Mutational analysis of a minibinder against a DUF433 domain protein

The target is a DUF433 domain-containing protein from the Terrabacteria group, and the sequence used may be a single domain of it.

Target sequence: MPRSVPVSVRLKAETYRLARELARRTSRPLSAIVSELAEEAFRMRRHPGIAFAGPPGDRRARVEGTGLDVWEVIAVYRACREDIDRTRRVLEHVTPRQIEAALRYCRAYPEEIDALVAENERSREEWERLYPHLAPLSG

Starting minibinder: MVFLKLQGGEPRILDINKMDVDDIAKERDKFKEDAREVLKAKGLEELIPELDRNPISFARKYMKKLYQ

In silico complex, binder last:
């Protein structure tokens, strides 16, 4: 099966106008905008407490009401030895239910979340290489 | 995941995987306070709510603004 499947859809005039304007502003194809929004809508229906934020082409799952992306919550959770109570001591405004929502989303999309966590670690490592005189203190 | 210290010595990166949770909370709070002062000095107070929500992610995202 191809990775994606073409479909034809009819959009109401207002929906088309909004999608076209977003496509123009971001220099992305209209089809990419519509496809991205459709995928997010289905994921939100399957994952209560999860929304999406960020510019087109760089949309990230977010734990609703927290201002935090799912990958951010997961990264802290893992650093806290996968203990919800320890996680909440670092992220004081996040409830156990919100952490659990992030965990369920991560189980459904582990490659997406792991890639974002890994990207964050690579960015940190690149910063350390560029500025070695600011080297980290171990432990 | 690490925090950067912005005052009281050379900047550094902490490995929170090796720290007790109480020490992580202390360093998080110290970073938030230090970063808050830097943001005020640079006229970037509008970023303080983002800092308060996740100081760890904030440090990574705004490292250049905080350090320069």
């Amino acid at each position: 099966m191809p990775r994606s499947v073409p479909v034809s859809v009819r959009l109401k005039a207002e929906t088309y106008r909004l999608a076209r304007e977003l496509a123009r502003r971001t220099s992305r194809p209209l089809s990419a905008i519509v496809s991205e929004l459709a995928e997010e809508a289905f994921r939100m229906r399957r994952h209560p407490g999860i929304a999406f934020a960020g510019p087109p082409g760089d949309r990230r799952a977010r734990v609703e009401g927290t201002g935090l992306d799912v990958w951010e919550v997961i990264a802290v959770y893992r650093a806290c030895r996968e203990d919800i109570d320890r996680t909440r001591r670092v992220l004081e405004h996040v409830t156990p239910r919100q952490i659990e929502a992030a965990l369920r989303y991560c189980r459904a999309y582990p490659e997406e979340i792991d890639a974002l966590v890994a990207e964050n670690e690579r960015s940190r490592e690149e910063w350390e290489r560029l500025y070695p005189h600011l080297a980290p203190l171990s432990g | 995941m690490v925090f950067l210290k912005l005052q009281g010595g050379e900047p550094r990166i902490l490995d929170i995987n090796k720290m007790d949770v109480d020490d992580i909370a202390k360093e998080r709070d110290k970073f938030k306070e230090d970063a808050r002062e830097v943001l005020k000095a640079k006229g970037l107070e509008e970023l303080i709510p983002e800092l308060d929500r996740n100081p760890i992610s904030f440090a990574r995202k705004y490292m250049k603004k905080l350090y320069q």

The target site comprises helical stretches (W71 to C80, R86 to V90, and N120 onward) and loops (including G65 to L68, E92 and H93). All structures and effects on binding described here come from modeling and have not been tested experimentally. Each design is compared with the baseline, the best design up to that point. Initially this is the starting minibinder, which cannot be placed on the target with confidence. Mutations always refer to the binder.

1. R28→Y replaces an arginine in helix 1, whose contacts are unknown. The design is predicted to bind more weakly. Its placement remains uncertain, so no contact explains the loss.

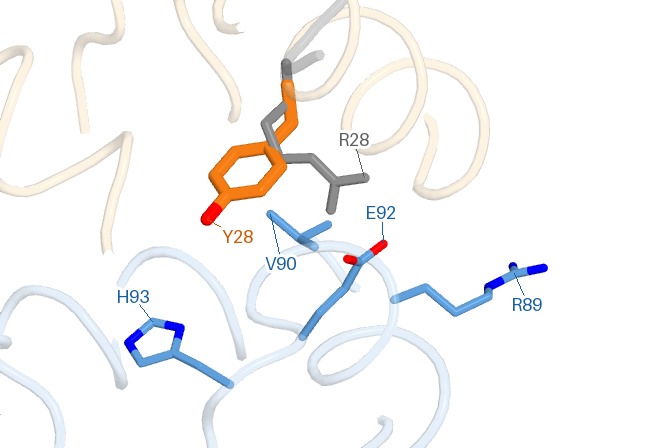
R28→Y near target R89, V90, E92 and H93, with the old side chain gray, the new one orange and target residues blue. In every panel, a dashed line is a polar contact in that particular model; the text follows the consensus of the predictions, so the two can differ.

2. V21→I enlarges a helix 1 valine, also without known partners. This design comes out behind in the prediction, with no reliable binding mode to show why.

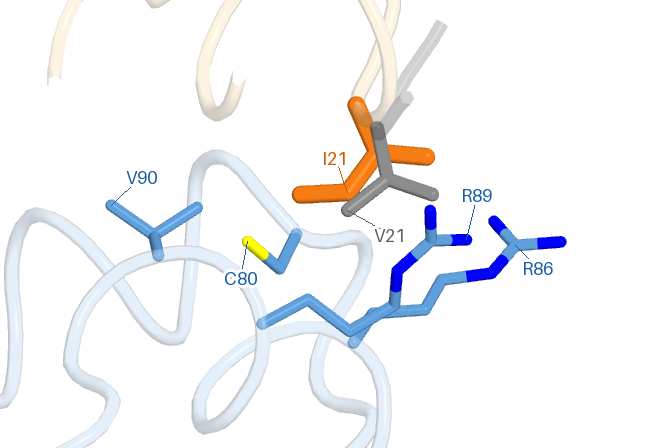
V21→I near target C80, R86, R89 and V90.

3. M19→P puts proline at a loop position with no established contacts. The predicted effect is neutral, and the complex stays unresolved.

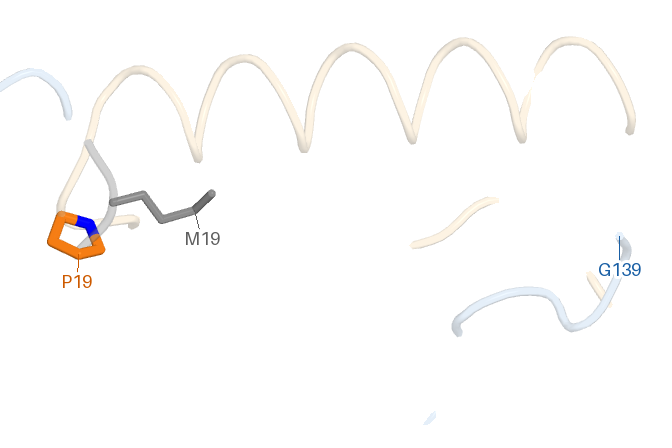
M19→P near target G139.

4. A25→I and K30→R in helix 1 accompany K64→E in helix 3, all at positions with unknown contacts. The design is expected to be a much stronger binder, and all three mutations enter the baseline. The binder now docks confidently, with its I25 against target R89 and V90, while its R30 and E64 make no lasting target contact. The larger hydrophobic side chain at 25 plausibly anchors the helix, although its contribution is not isolated.

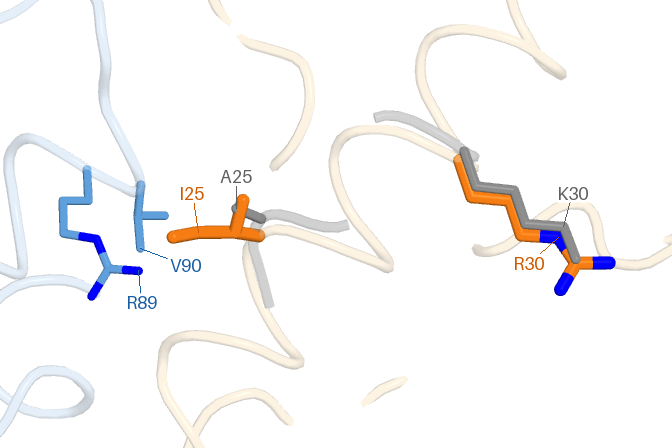
A25→I and K30→R, with target R89 and V90.

5. I16→K, N17→M and R60→Y are combined. In the baseline, binder I16 rests on target V76 and A79, and binder N17 hydrogen-bonds to target E121. Binder R60, in helix 3, contacts target W71 and hydrogen-bonds to target N120, close to the target's own R60. Predicted binding is far weaker, and the docking becomes unreliable. A charge on a hydrophobic patch and a lost hydrogen bond are both possible causes.

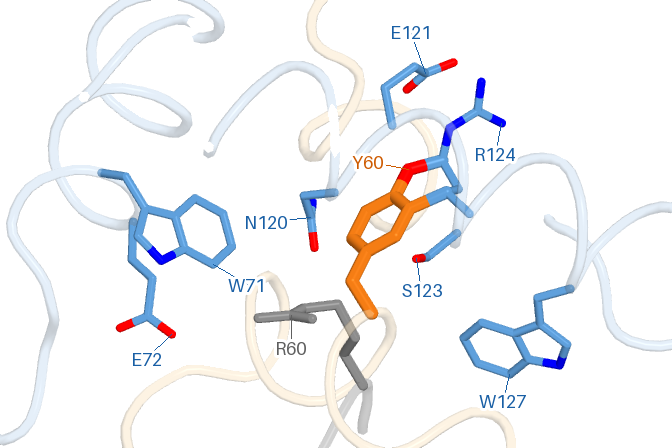
R60→Y with target W71, E72, N120, E121, R124 and W127.

6. R53→E reverses the charge of a helix 2 residue lying against target T66. The design comes out level in the prediction and is not retained. The glutamate contacts target H93, including a backbone hydrogen bond, and binder N54 gains a bond to the target T66 backbone, while binder M1 leaves target A75. These changes may offset one another.

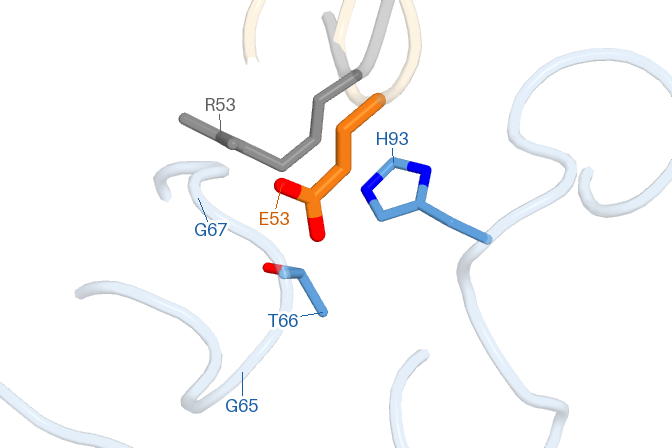
R53→E with target G65, T66, G67 and H93.

7. R60→I alone replaces the arginine that touches target W71 and N120 and lies near target R60. The design is predicted to bind far more tightly and becomes the baseline. Isoleucine only grazes target W71 and N120, and binder N54 switches its hydrogen bond from the backbone of target G67 to that of T66. Relief of repulsion between the two arginines probably outweighs the lost contacts.

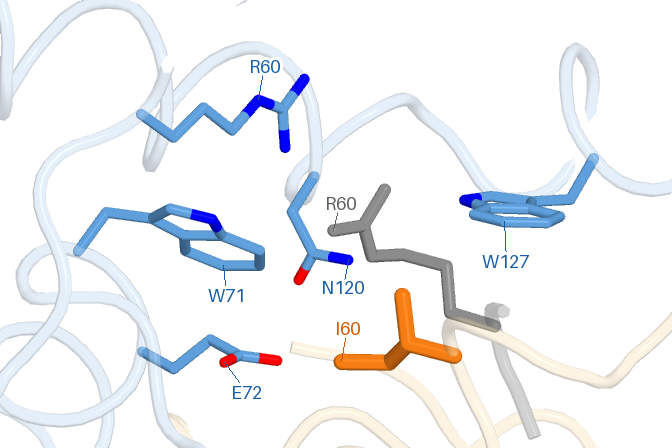
R60→I with target R60, W71, E72, N120 and W127.

8. I13→V, V21→I and I56→Y alter strand 2, helix 1 and helix 3. Binder I13 contacts target L134, binder V21 sits against target C80, R86 and R89, and binder I56 brushes target V90. The result is greatly inferior by the score. Binder V13 meets target R124 instead, and I21 keeps the valine's partners. Binder Y56 lies against target V90 and L91 and hydrogen-bonds to the V90 backbone, while binder I25 loses V90. Tyrosine may displace a useful contact, but the mutations cannot be separated.

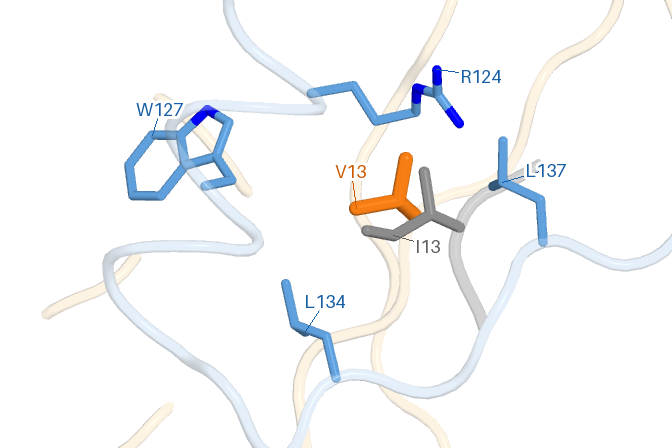
I13→V with target R124, W127, L134 and L137.

9. P11→L, V21→I and I25→E come next. Binder P11, in strand 2, skims target A135, while binder V21 and I25 together cover target C80, R86, R89 and V90. The predicted effect is strongly negative, and the binder shifts. Its L11 reaches target L134, its I21 trades target C80 for D85, and its E25 keeps target R89 but loses V90. Binder I16 also leaves target V76. Disrupted hydrophobic packing is a likely cause, though no single mutation can be blamed.

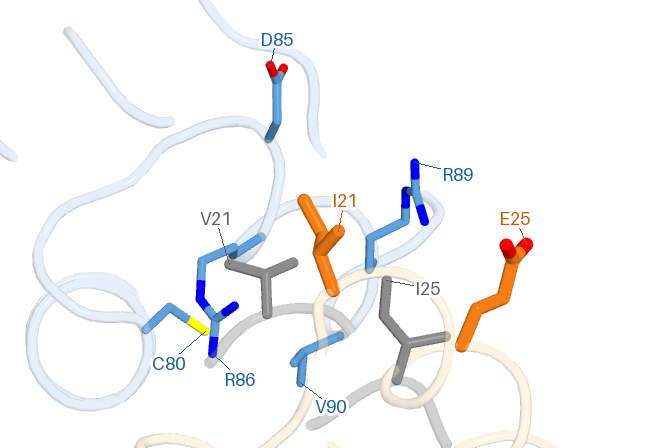
V21→I and I25→E with target C80, D85, R86, R89 and V90.

10. E10→P and L14→F in strand 2 are joined by N54→Q in a loop. Binder E10 has no persistent partner, and L14 touches target L137. Binder N54 lies against target L68 and hydrogen-bonds to target H93 and the T66 backbone. The design falls far behind in the prediction and has no dependable placement. Proline may distort the strand, or glutamine may be too long for the asparagine's bonds.

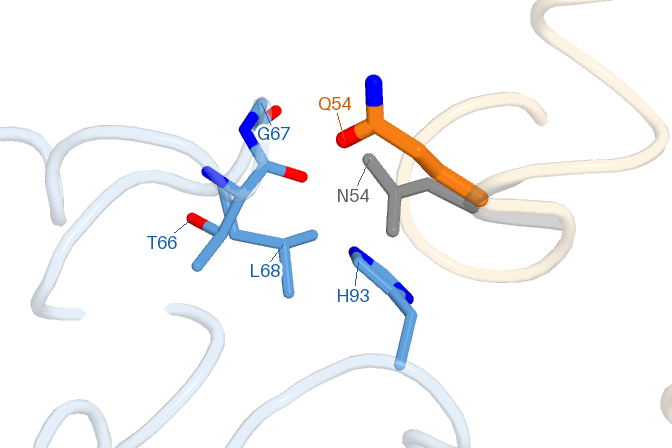
N54→Q, overlaid on the earlier pose, with target T66, G67, L68 and H93.

11. Q7→E adds a charge at a strand 1 position away from the target. Predicted binding is essentially unchanged, and the baseline stands. The glutamate likewise finds no partner, which probably explains the indifference.

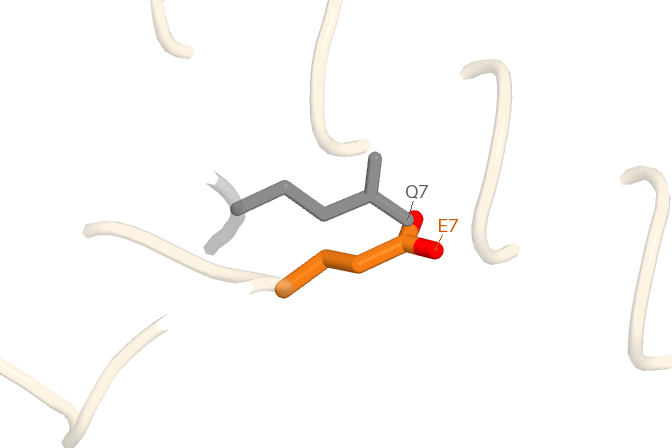
Q7→E, with no target residue near enough to draw.

12. M63→P replaces a helix 3 methionine resting on target W127. The design is about equal by the score and is set aside. Proline retains only a marginal contact, suggesting that the methionine's packing contributes little.

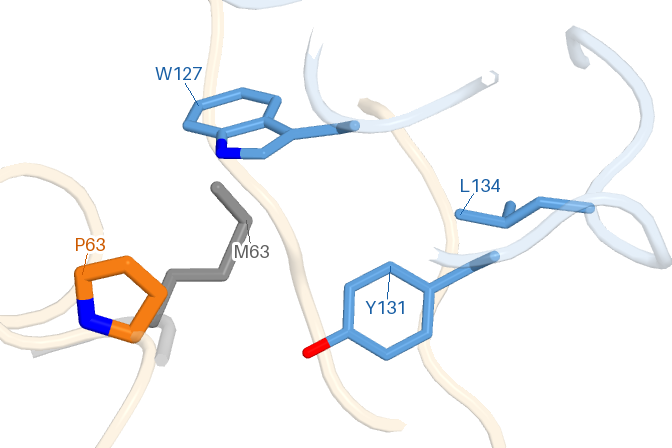
M63→P with target W127, Y131 and L134.

13. L4→A, V21→Y and N54→Q are made together. Binder L4, in strand 1, lightly touches target L134; binder V21 contacts target C80, R86 and R89; and binder N54 engages target T66, L68 and H93. A much weaker binder is expected, and no trustworthy complex emerges. Tyrosine may crowd the valine's site, but either other mutation could be responsible.

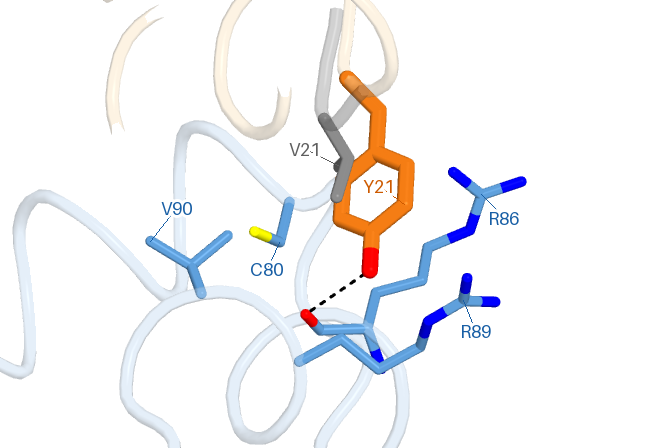
V21→Y with target C80, R86, R89 and V90.

14. A59→S adds a hydroxyl at a helix 3 position that does not engage the target. The prediction is much the same, so alanine stays. Serine also remains outside the interface.

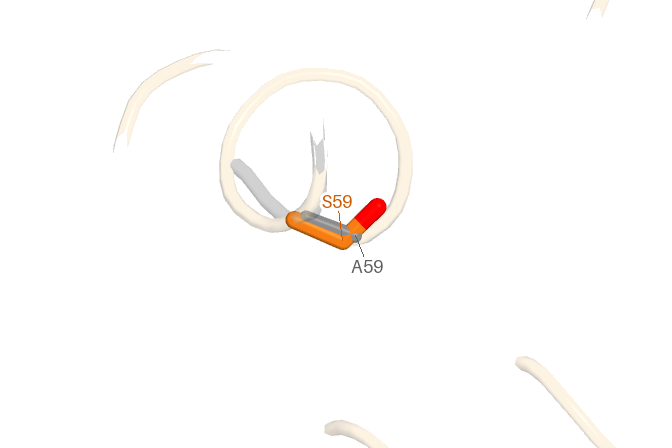
A59→S, with no target residue in drawing range.

15. K5→A shortens a strand 1 lysine that has no regular target contact. The design comes out ahead in the prediction and becomes the baseline. Alanine has no partner either, but binder E10 now lies against target H133, while binder R12 and L14 leave target L137. The benefit seems indirect, perhaps from a resettling of the strands.

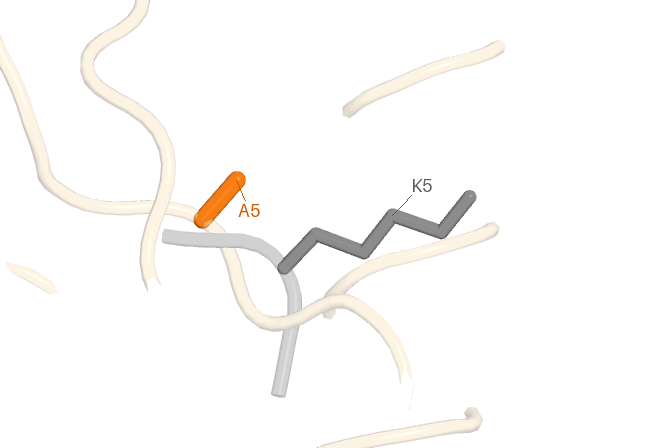
K5→A, with no target residue close enough to show.

16. I16→W enlarges the loop residue covering target V76 and A79. It is predicted to bind more weakly. Tryptophan keeps both partners and reaches target V90, but binder M1 loses target E72, binder V2 loses target N120, and binder E10 loses its hydrogen bond to target H133. The bulky ring probably unsettles the surrounding interface.

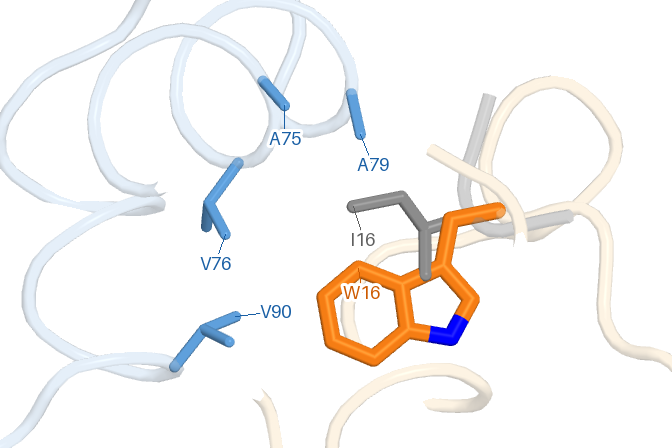
I16→W with target A75, V76, A79 and V90.

17. I16→P, R53→E and N54→W alter the residues facing target V76 and A79 (position 16), target G65, T66 and H93 (53), and target T66, L68 and H93 (54). The predicted effect is severely negative, and the binding mode becomes indeterminate. Since R53→E was neutral on an earlier baseline, the other two mutations are likelier causes.

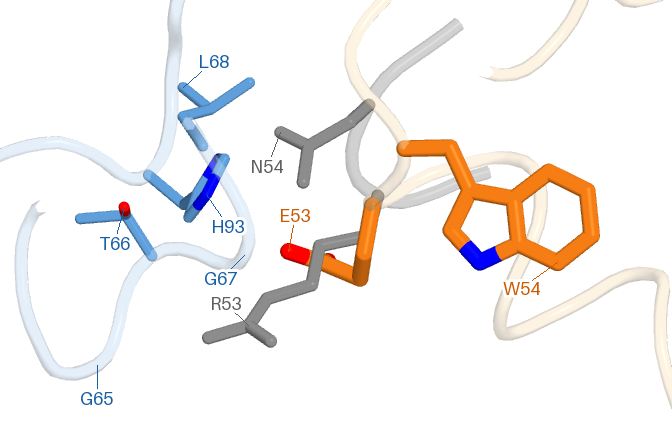
N54→W and R53→E, overlaid on the earlier pose, with target G65 to L68 and H93.

18. N54→W alone replaces the asparagine that touches target L68 and bonds to target T66 and H93. The design is expected to be a far weaker binder. Tryptophan loses these interactions and merely skims target G67, so this mutation could by itself account for design 17. The target's loops appear to need a short polar side chain here, consistent with both designs containing N54→Q.

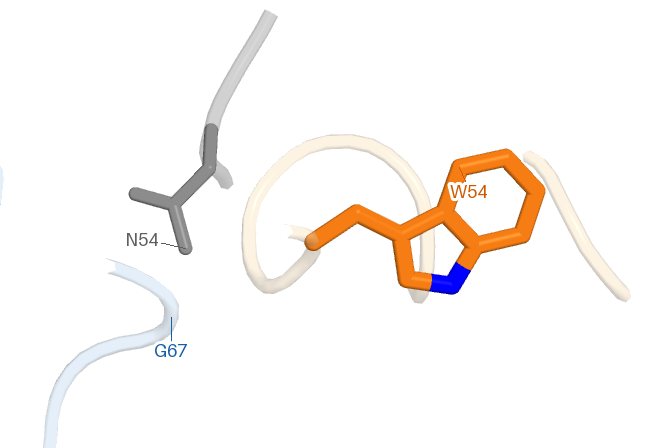
N54→W with target G67, the old binder overlaid on the new pose.

19. D22→W replaces a helix 1 aspartate that forms a salt bridge with target R89. Predicted binding is much weaker, and the binder can no longer be positioned reliably. Loss of the charge pair, added bulk, or both probably dislodge the helix.

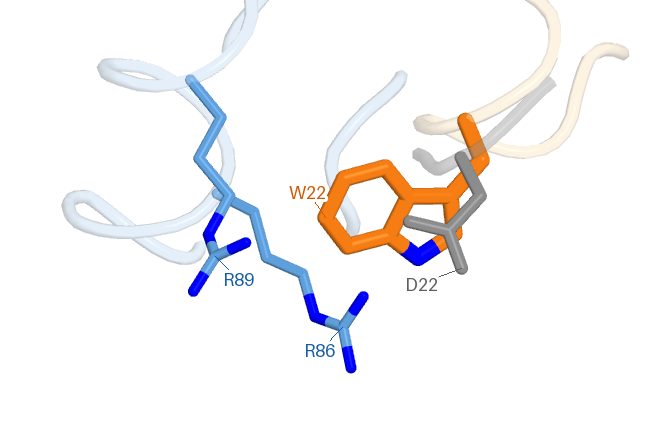
D22→W with target R86 and R89.

The best design overall is design 15, which carries K5→A, A25→I, K30→R, R60→I and K64→E. It has a confidently modeled interface and is predicted to bind far more tightly than the starting minibinder.

Final sequence: MVFLALQGGEPRILDINKMDVDDIIKERDRFKEDAREVLKAKGLEELIPELDRNPISFAIKYMEKLYQ

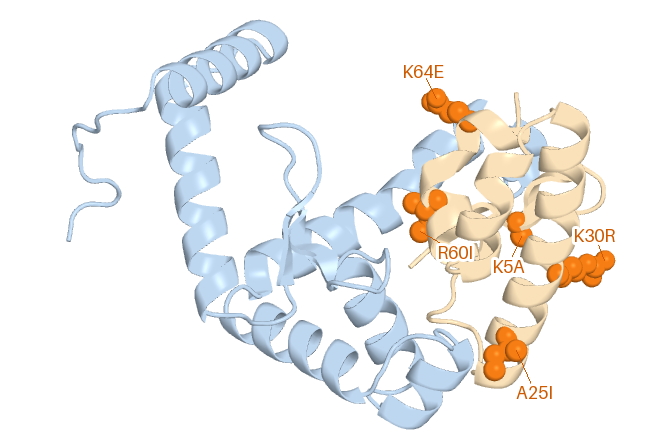
The final complex, with the target pale blue, the binder pale orange and side chains that differ from the start as orange spheres.

The predictions favor moderately sized hydrophobic side chains at the center of the interface: binder I16 on target V76 and A79, V21 on target C80, R86 and R89, and I25 on target R89 and V90. They also favor specific polar partners, namely binder D22 for target R89 and N54 for target T66 and H93, along with an uncharged isoleucine at binder position 60 and alanine at 5.

Further modeled contacts were not tested individually. Binder V2, L4, P11, I13 and Y67 cover the target surface around W127, Y131 and L134, while binder D15 and R28 form salt bridges with target R124 and E92, respectively. The predictions argue against tryptophan at binder positions 16, 22 and 54, and against a positive charge beside target R60.